Antibody Fv variants against methylated-DNA--protein-cysteine methyltransferase

The target was methylated-DNA--protein-cysteine methyltransferase: MNTQTEFSQEVLKLIKSIPRGKVITYGDIARLAGHPHGARGVGWLLHSCTKSHNLPWQRVLKSRGALSFPANSHHYLLQKELLEKEDIIIINGHVDLKKYSWDGEP

The starting Fv, with heavy chain (HC) and light chain (LC) each numbered sequentially, was: VH: QVQLVQSGAEVKKPGASVKVSCKASGYSSTFISIHWVRQAPGQGLEWMGRINLERGETKYAPRLQDRVTMTRDTSTSTVYMELSSLRSEDTAVYYCARLALIEYDYWGQGTTVTVSS VL: DVVMTQSPLSLPVTLGQPASISCKSSQSRLRSNPPVVFNWFQQRPGQSPRRLIYEVRKDRSGVPDRFSGSGSGTDFTLKISRVEAEDVGVYYCMQSTPNQQTFGQGTRLEIK

Every structure and outcome here was predicted by computation, and none was measured in an assay.

Design 1 made HC S28→R in CDR-H1, where the serine grazed target R31. Predicted affinity turned out lower than for the starting Fv, which remained the parent. The complex could not be modelled reliably, so repulsion between the two arginines was only a possible explanation.

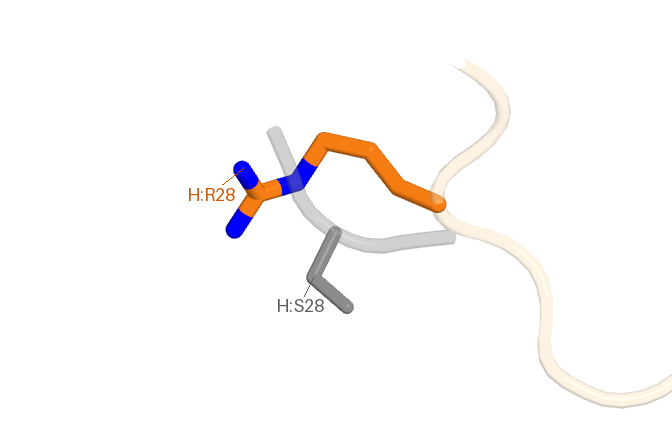
HC S28→R, with the old side chain gray and the new one orange; target residues, blue in close-ups, are too distant to be drawn here. The close-ups each come from a single predicted structure, whose polar contacts are dashed; the discussion ignores those that don't recur across predictions.

Design 2 combined HC T30→A, E54→Q and E103→R, one in each heavy-chain CDR. The threonine brushed target R31, and neither glutamate had a stable contact. Given these mutations, the Fv was predicted to bind far better, and it became the parent. HC R103 formed a salt bridge with target E6, HC Q54 lay against target K98, and HC A30 had no steady partner. HC A100 also met target G104, while HC I102 left target E10 and L14. Reversing a negative charge beside an acidic helix face plausibly helped, but the three mutations shared the credit.

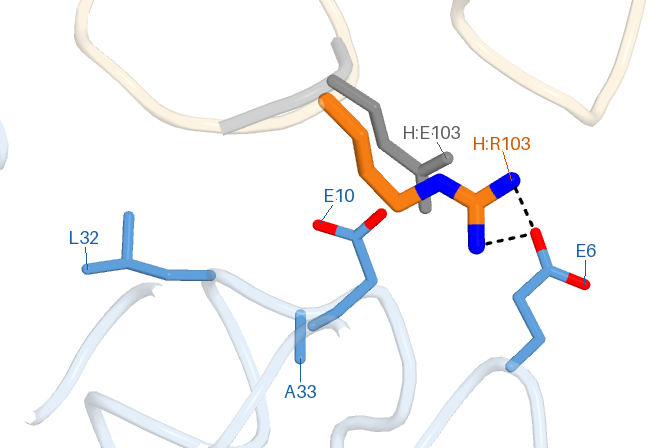
HC E103→R near target E6, E10, L32 and A33, with the old binder laid onto the new pose.

Design 3 carried HC L101→V and Y104→R in CDR-H3, with LC R60→Q in CDR-L2. The leucine rested on target W102 and P106 and shared a backbone hydrogen bond with target G104; the tyrosine met target G34, and the arginine just reached target E6. Following these mutations, the target was expected to be bound far worse than by the parent. No trustworthy pose emerged, so I could only suspect disturbed CDR-H3 packing.

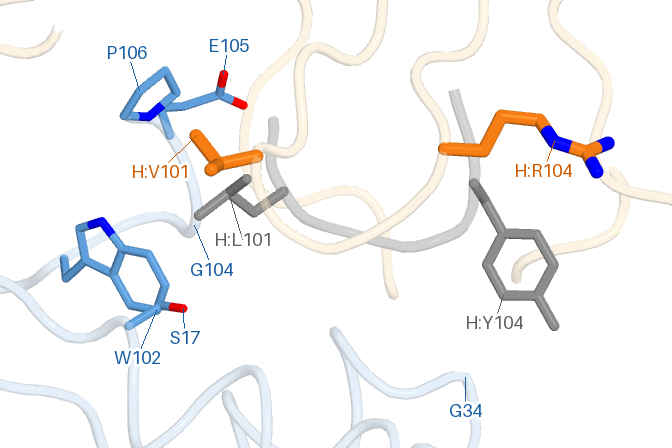
HC L101→V and Y104→R, with target G34, W102, G104 and P106.

Design 4 made LC Y54→K at a framework position that hydrogen-bonded to target E10. Summed up briefly, the prediction was far worse. The lysine only skimmed target K13, and HC F31 slid from target L97 and S101 to D28. Lysine might have paired with the glutamate but did not, so I inferred that the tyrosine's shape and hydroxyl placement mattered more than charge.

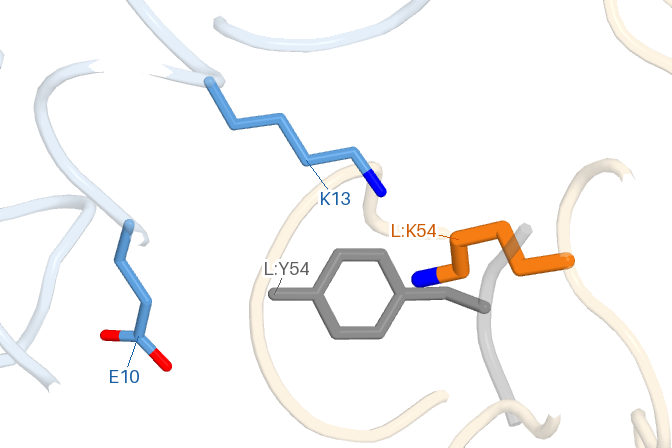
LC Y54→K, with target E10 and K13.

Design 5 combined HC R103→M with LC R57→P and P98→W. The arginines formed salt bridges with target E6 and E10, respectively, and the CDR-L3 proline sat against target P106. As I saw it, this was a loss for predicted binding. Neither HC M103 nor LC P57 held a contact, and LC W98 scarcely reached target P106. Losing both bridges to the acidic helix seemed a likely cause, though no mutation was isolated.

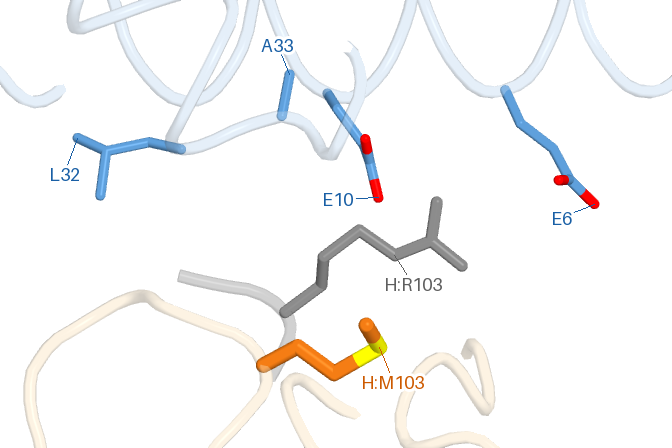
HC R103→M, with target E6, E10, L32 and A33.

Design 6 made HC S33→I in CDR-H1, where the serine hydrogen-bonded to target D103 and touched target E105. Computed affinity came out far lower. There was no dependable pose to inspect, but a branched hydrocarbon probably fitted poorly where a small hydroxyl had sat beside two carboxylates.

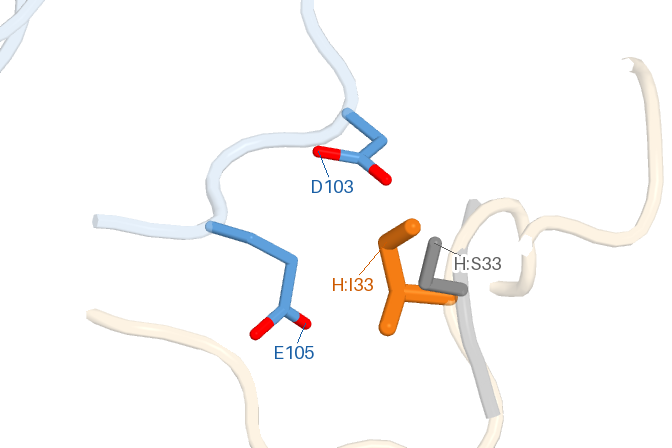
HC S33→I near target D103 and E105, with the variant laid onto the parent's pose.

Design 7 changed CDR-H3 with HC A100→S, L101→K and R103→E. The alanine contacted target G104 and E105, the leucine engaged target W102, G104 and P106, and the arginine paired with target E6. With these mutations, the Fv was expected to bind far worse. Its placement was uncertain, although a charge at a hydrophobic contact and an acid facing an acid were both plausible liabilities.

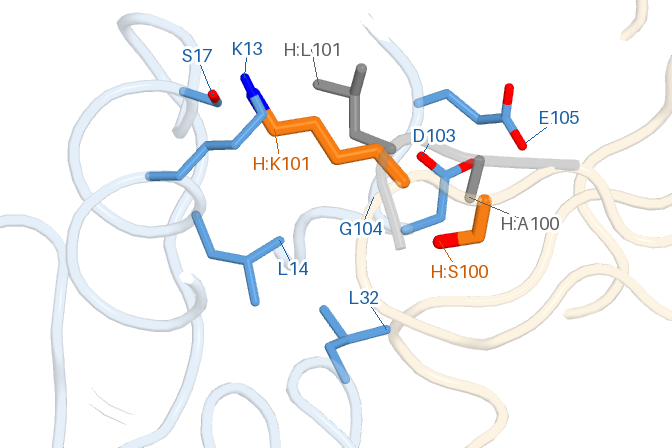
HC L101→K and A100→S near target K13, L14, G104 and E105, with the variant laid onto the parent's pose.

Design 8 joined HC R55→Y in CDR-H2 to LC Y54→N and P98→Y. On the target, the arginine hydrogen-bonded to the K98 and S101 backbone, touched K99 and lay near the like-charged K22; the LC residues contacted target E10 and P106. Afterwards the target was predicted to be bound worse than by the parent. The pose moved: HC Y55 hydrogen-bonded to target D28 and lay along L97, K98 and S101, LC Y98 met target P19 and K22, and LC N54 had no stable partner. The new contacts apparently did not repay those lost.

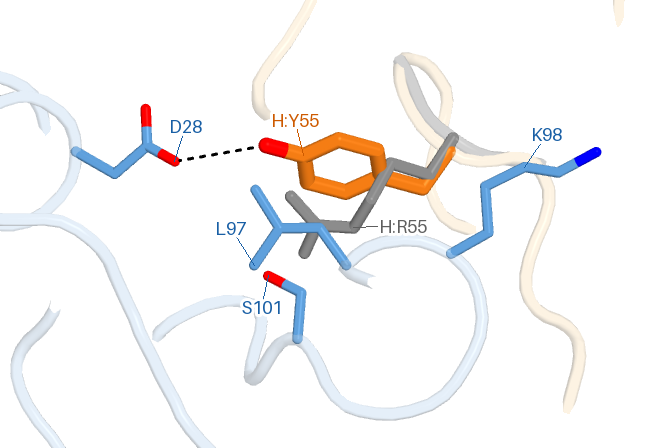
HC R55→Y near target D28, L97, K98 and S101, with the old binder laid onto the new pose.

Design 9, still built on design 2, made LC S96→R in CDR-L3, where the serine had no lasting contact. In short, the predicted result was far better, and this became the parent. The arginine formed a salt bridge with target E105 and leaned on target P106. HC R50 gained a hydrogen bond to that proline's backbone and HC L101 reached target K13, although HC N52 released target D103. A long, positive side chain probably spanned a gap to the acidic tail that serine could not.

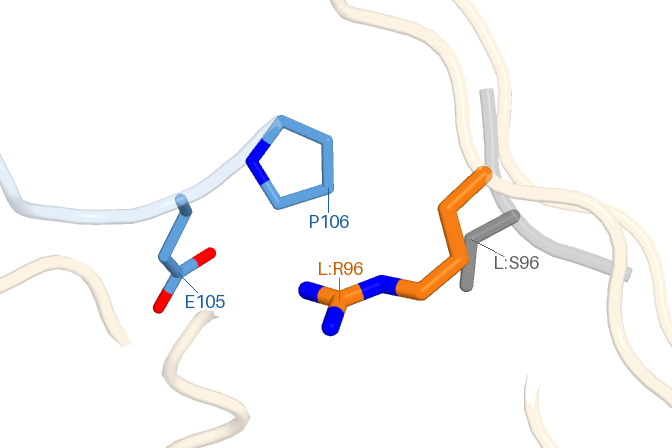
LC S96→R, with target E105 and P106.

Design 10 carried HC S28→M, R98→N and L99→F. The serine rested on target R31; in CDR-H3, the arginine bonded to the target's D103 backbone and paired with its E105, which the leucine grazed. I read the prediction as a large loss for binding. HC M28 and N98 kept only glancing contacts with target R31 and E105, respectively, and HC F99 held none. I suspected the lost salt bridge most, but could not separate the mutations.

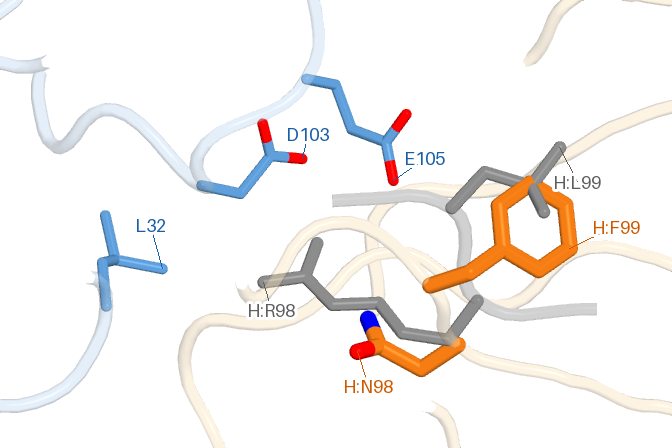
HC R98→N and L99→F, with target L32, D103 and E105.

Design 11 made LC R57→Q in CDR-L2. In this parent the arginine only brushed target Q9 and E10. Modelled affinity turned out far lower. The glutamine made no steady contact, the pose shifted, and HC S33 lost its hydrogen bond to target D103. The arginine's faint contacts did not explain so large an effect; perhaps its charge helped orient the Fv against the acidic helix.

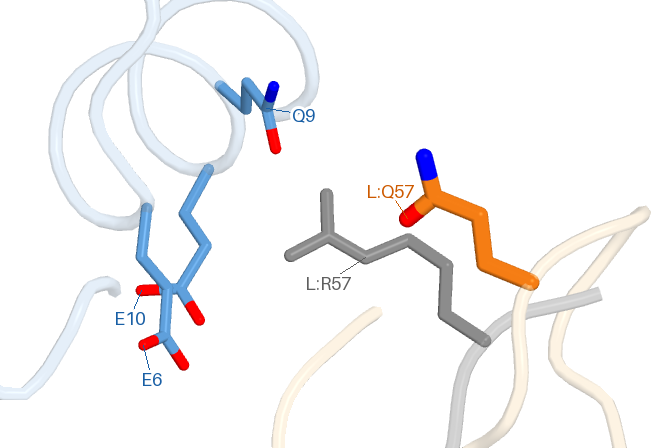
LC R57→Q, with target E6, Q9 and E10.

Design 12 made HC F31→L in CDR-H1, where the ring nestled against target L97, K98 and S101. Given leucine, the Fv was predicted to bind worse. The new side chain touched target D28 instead, suggesting that the original patch favored a broad aromatic surface over a smaller aliphatic one.

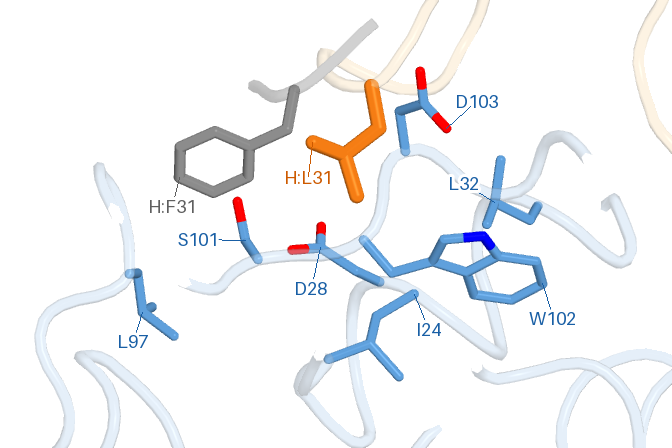
HC F31→L, with target D28, L32, L97 and S101.

Design 13 made HC I102→D in CDR-H3, where the isoleucine lay against target E10 and L14. Following this mutation, the target was expected to be bound less well than by the parent. The aspartate met target L32, and HC R98 lost its bonds to target D103 and E105. A carboxylate was probably a poor neighbor for a leucine and a glutamate.

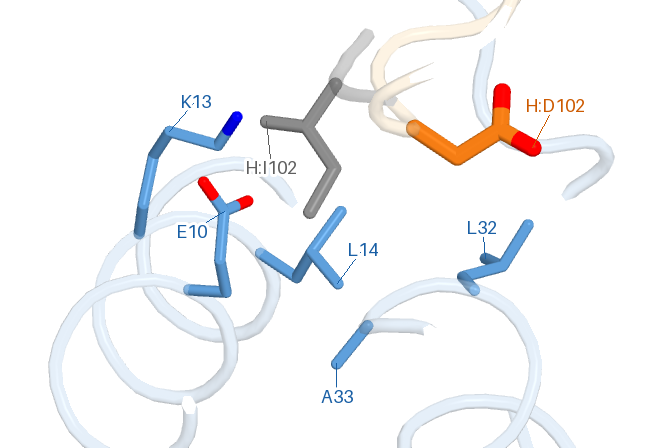
HC I102→D, with target E10, L14 and L32.

Design 14 made HC L101→I. The leucine now touched target K13, L14, W102 and P106, besides its backbone bond to target G104. My short summary of the prediction was much worse. Isoleucine kept the tail contacts and that bond but lost target K13 and L14. Branching nearer the backbone likely stopped it from spanning helix and tail together.

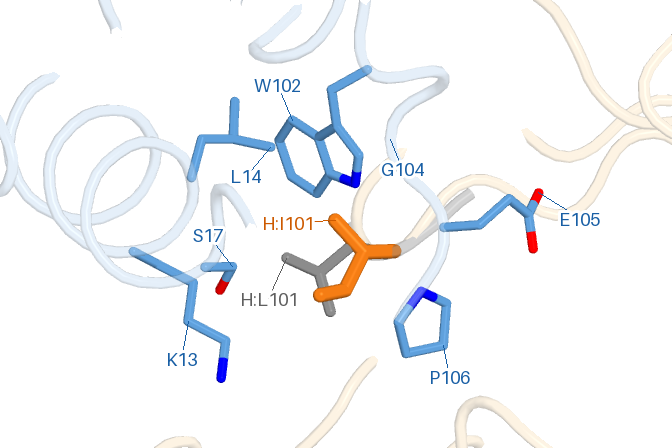
HC L101→I, with target K13, L14, W102, G104 and P106.

Design 15 made LC E55→W in CDR-L2, where the glutamate formed a salt bridge with target K13. To my eye, this was a loss for modelled binding. Tryptophan still lay against the lysine, but HC L101 no longer did. The added bulk apparently could not replace the charge pair.

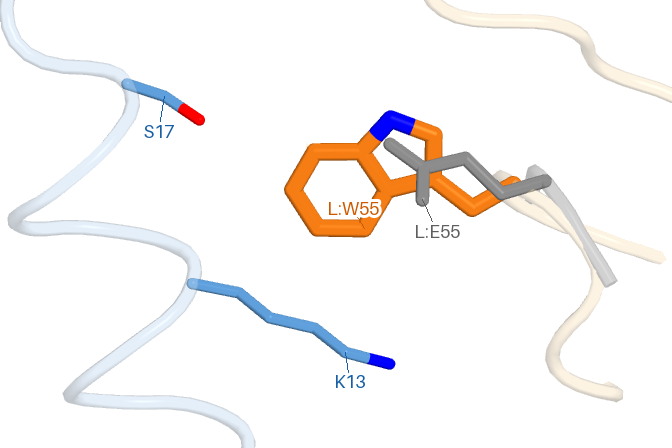
LC E55→W, with target K13 and S17.

Design 16 made HC I102→F, replacing the residue that rested on target E10 and L14. Predicted affinity came out far lower. The ring settled on target K13 and L14, while HC L101 lost that lysine. Hydrophobicity alone seemed insufficient here, and the larger ring may have crowded its neighbor.

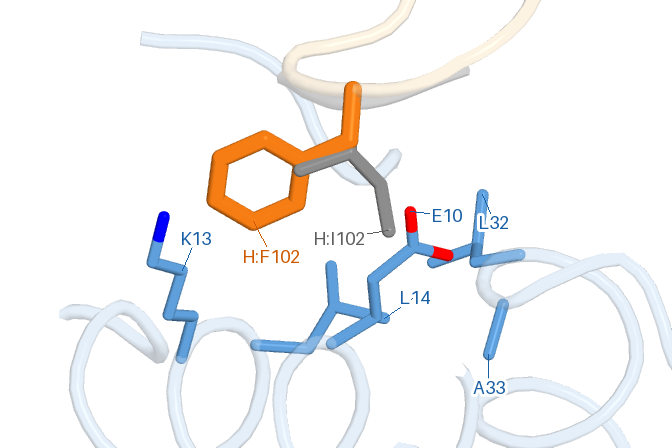
HC I102→F, with target E10, K13 and L14.

Design 17 combined HC L99→Y and I102→L with LC R96→H. The leucine skimmed target E105, the isoleucine touched target E10 and L14, and the arginine engaged target E105 and P106. So mutated, the Fv was expected to bind far worse. HC Y99 had no stable contact, HC L102 moved to target L32, and LC H96 kept only target P106. HC R98 also released target E105, so that glutamate lost both of these salt bridges, a likely cost that I could not assign to one mutation.

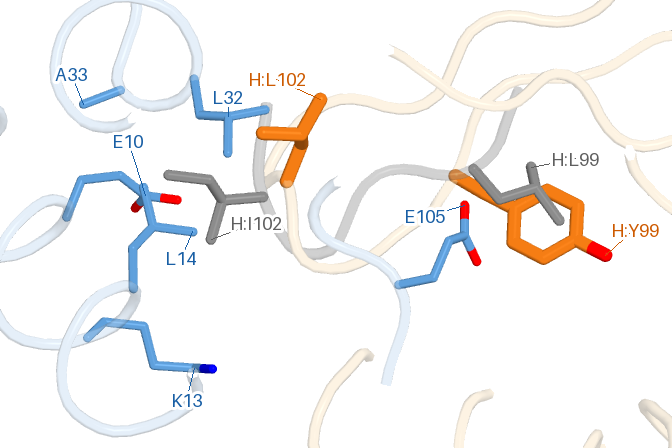
HC I102→L and L99→Y, with target E10, L14, L32 and E105.

The best overall was design 9, which carried HC T30→A, E54→Q and E103→R with LC S96→R. Its interface was confidently modelled, and it was predicted to bind far better than the start: VH: QVQLVQSGAEVKKPGASVKVSCKASGYSSAFISIHWVRQAPGQGLEWMGRINLQRGETKYAPRLQDRVTMTRDTSTSTVYMELSSLRSEDTAVYYCARLALIRYDYWGQGTTVTVSS VL: DVVMTQSPLSLPVTLGQPASISCKSSQSRLRSNPPVVFNWFQQRPGQSPRRLIYEVRKDRSGVPDRFSGSGSGTDFTLKISRVEAEDVGVYYCMQRTPNQQTFGQGTRLEIK

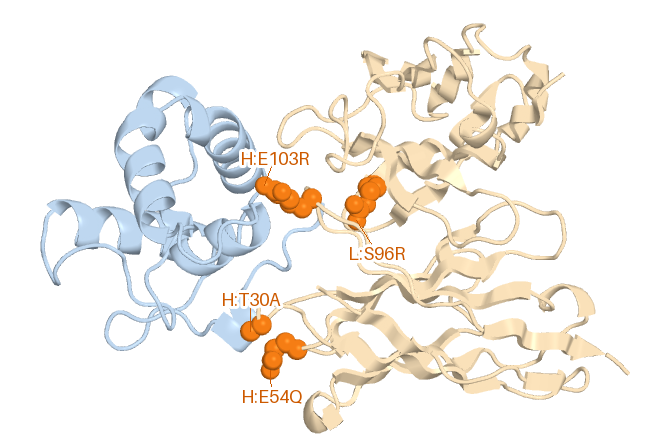
The whole final complex, with the target pale blue, the binder pale orange and side chains that differ from the start as orange spheres.

The predictions favored a binder that held the target's acidic tail and its first helix together. At the tail, target D103 to P106, that meant arginines at LC 96, HC 98 and HC 50, a small hydrogen-bonding serine at HC 33, and support from HC H35 and LC P98. At the helix, it meant arginines at HC 103 and LC 57 near target E6 and E10, tyrosine at LC 54, and glutamate at LC 55 opposite target K13.

Hydrophobic positions favored particular shapes: leucine at HC 101 to span helix and tail, isoleucine at HC 102 against target L14, and phenylalanine at HC 31 against target L97. The predictions argued against acids facing the target's glutamates, bulk at HC 28 or 33, and trading salt bridges for packing. Even a swap as mild as leucine to isoleucine at HC 101 carried a large predicted cost.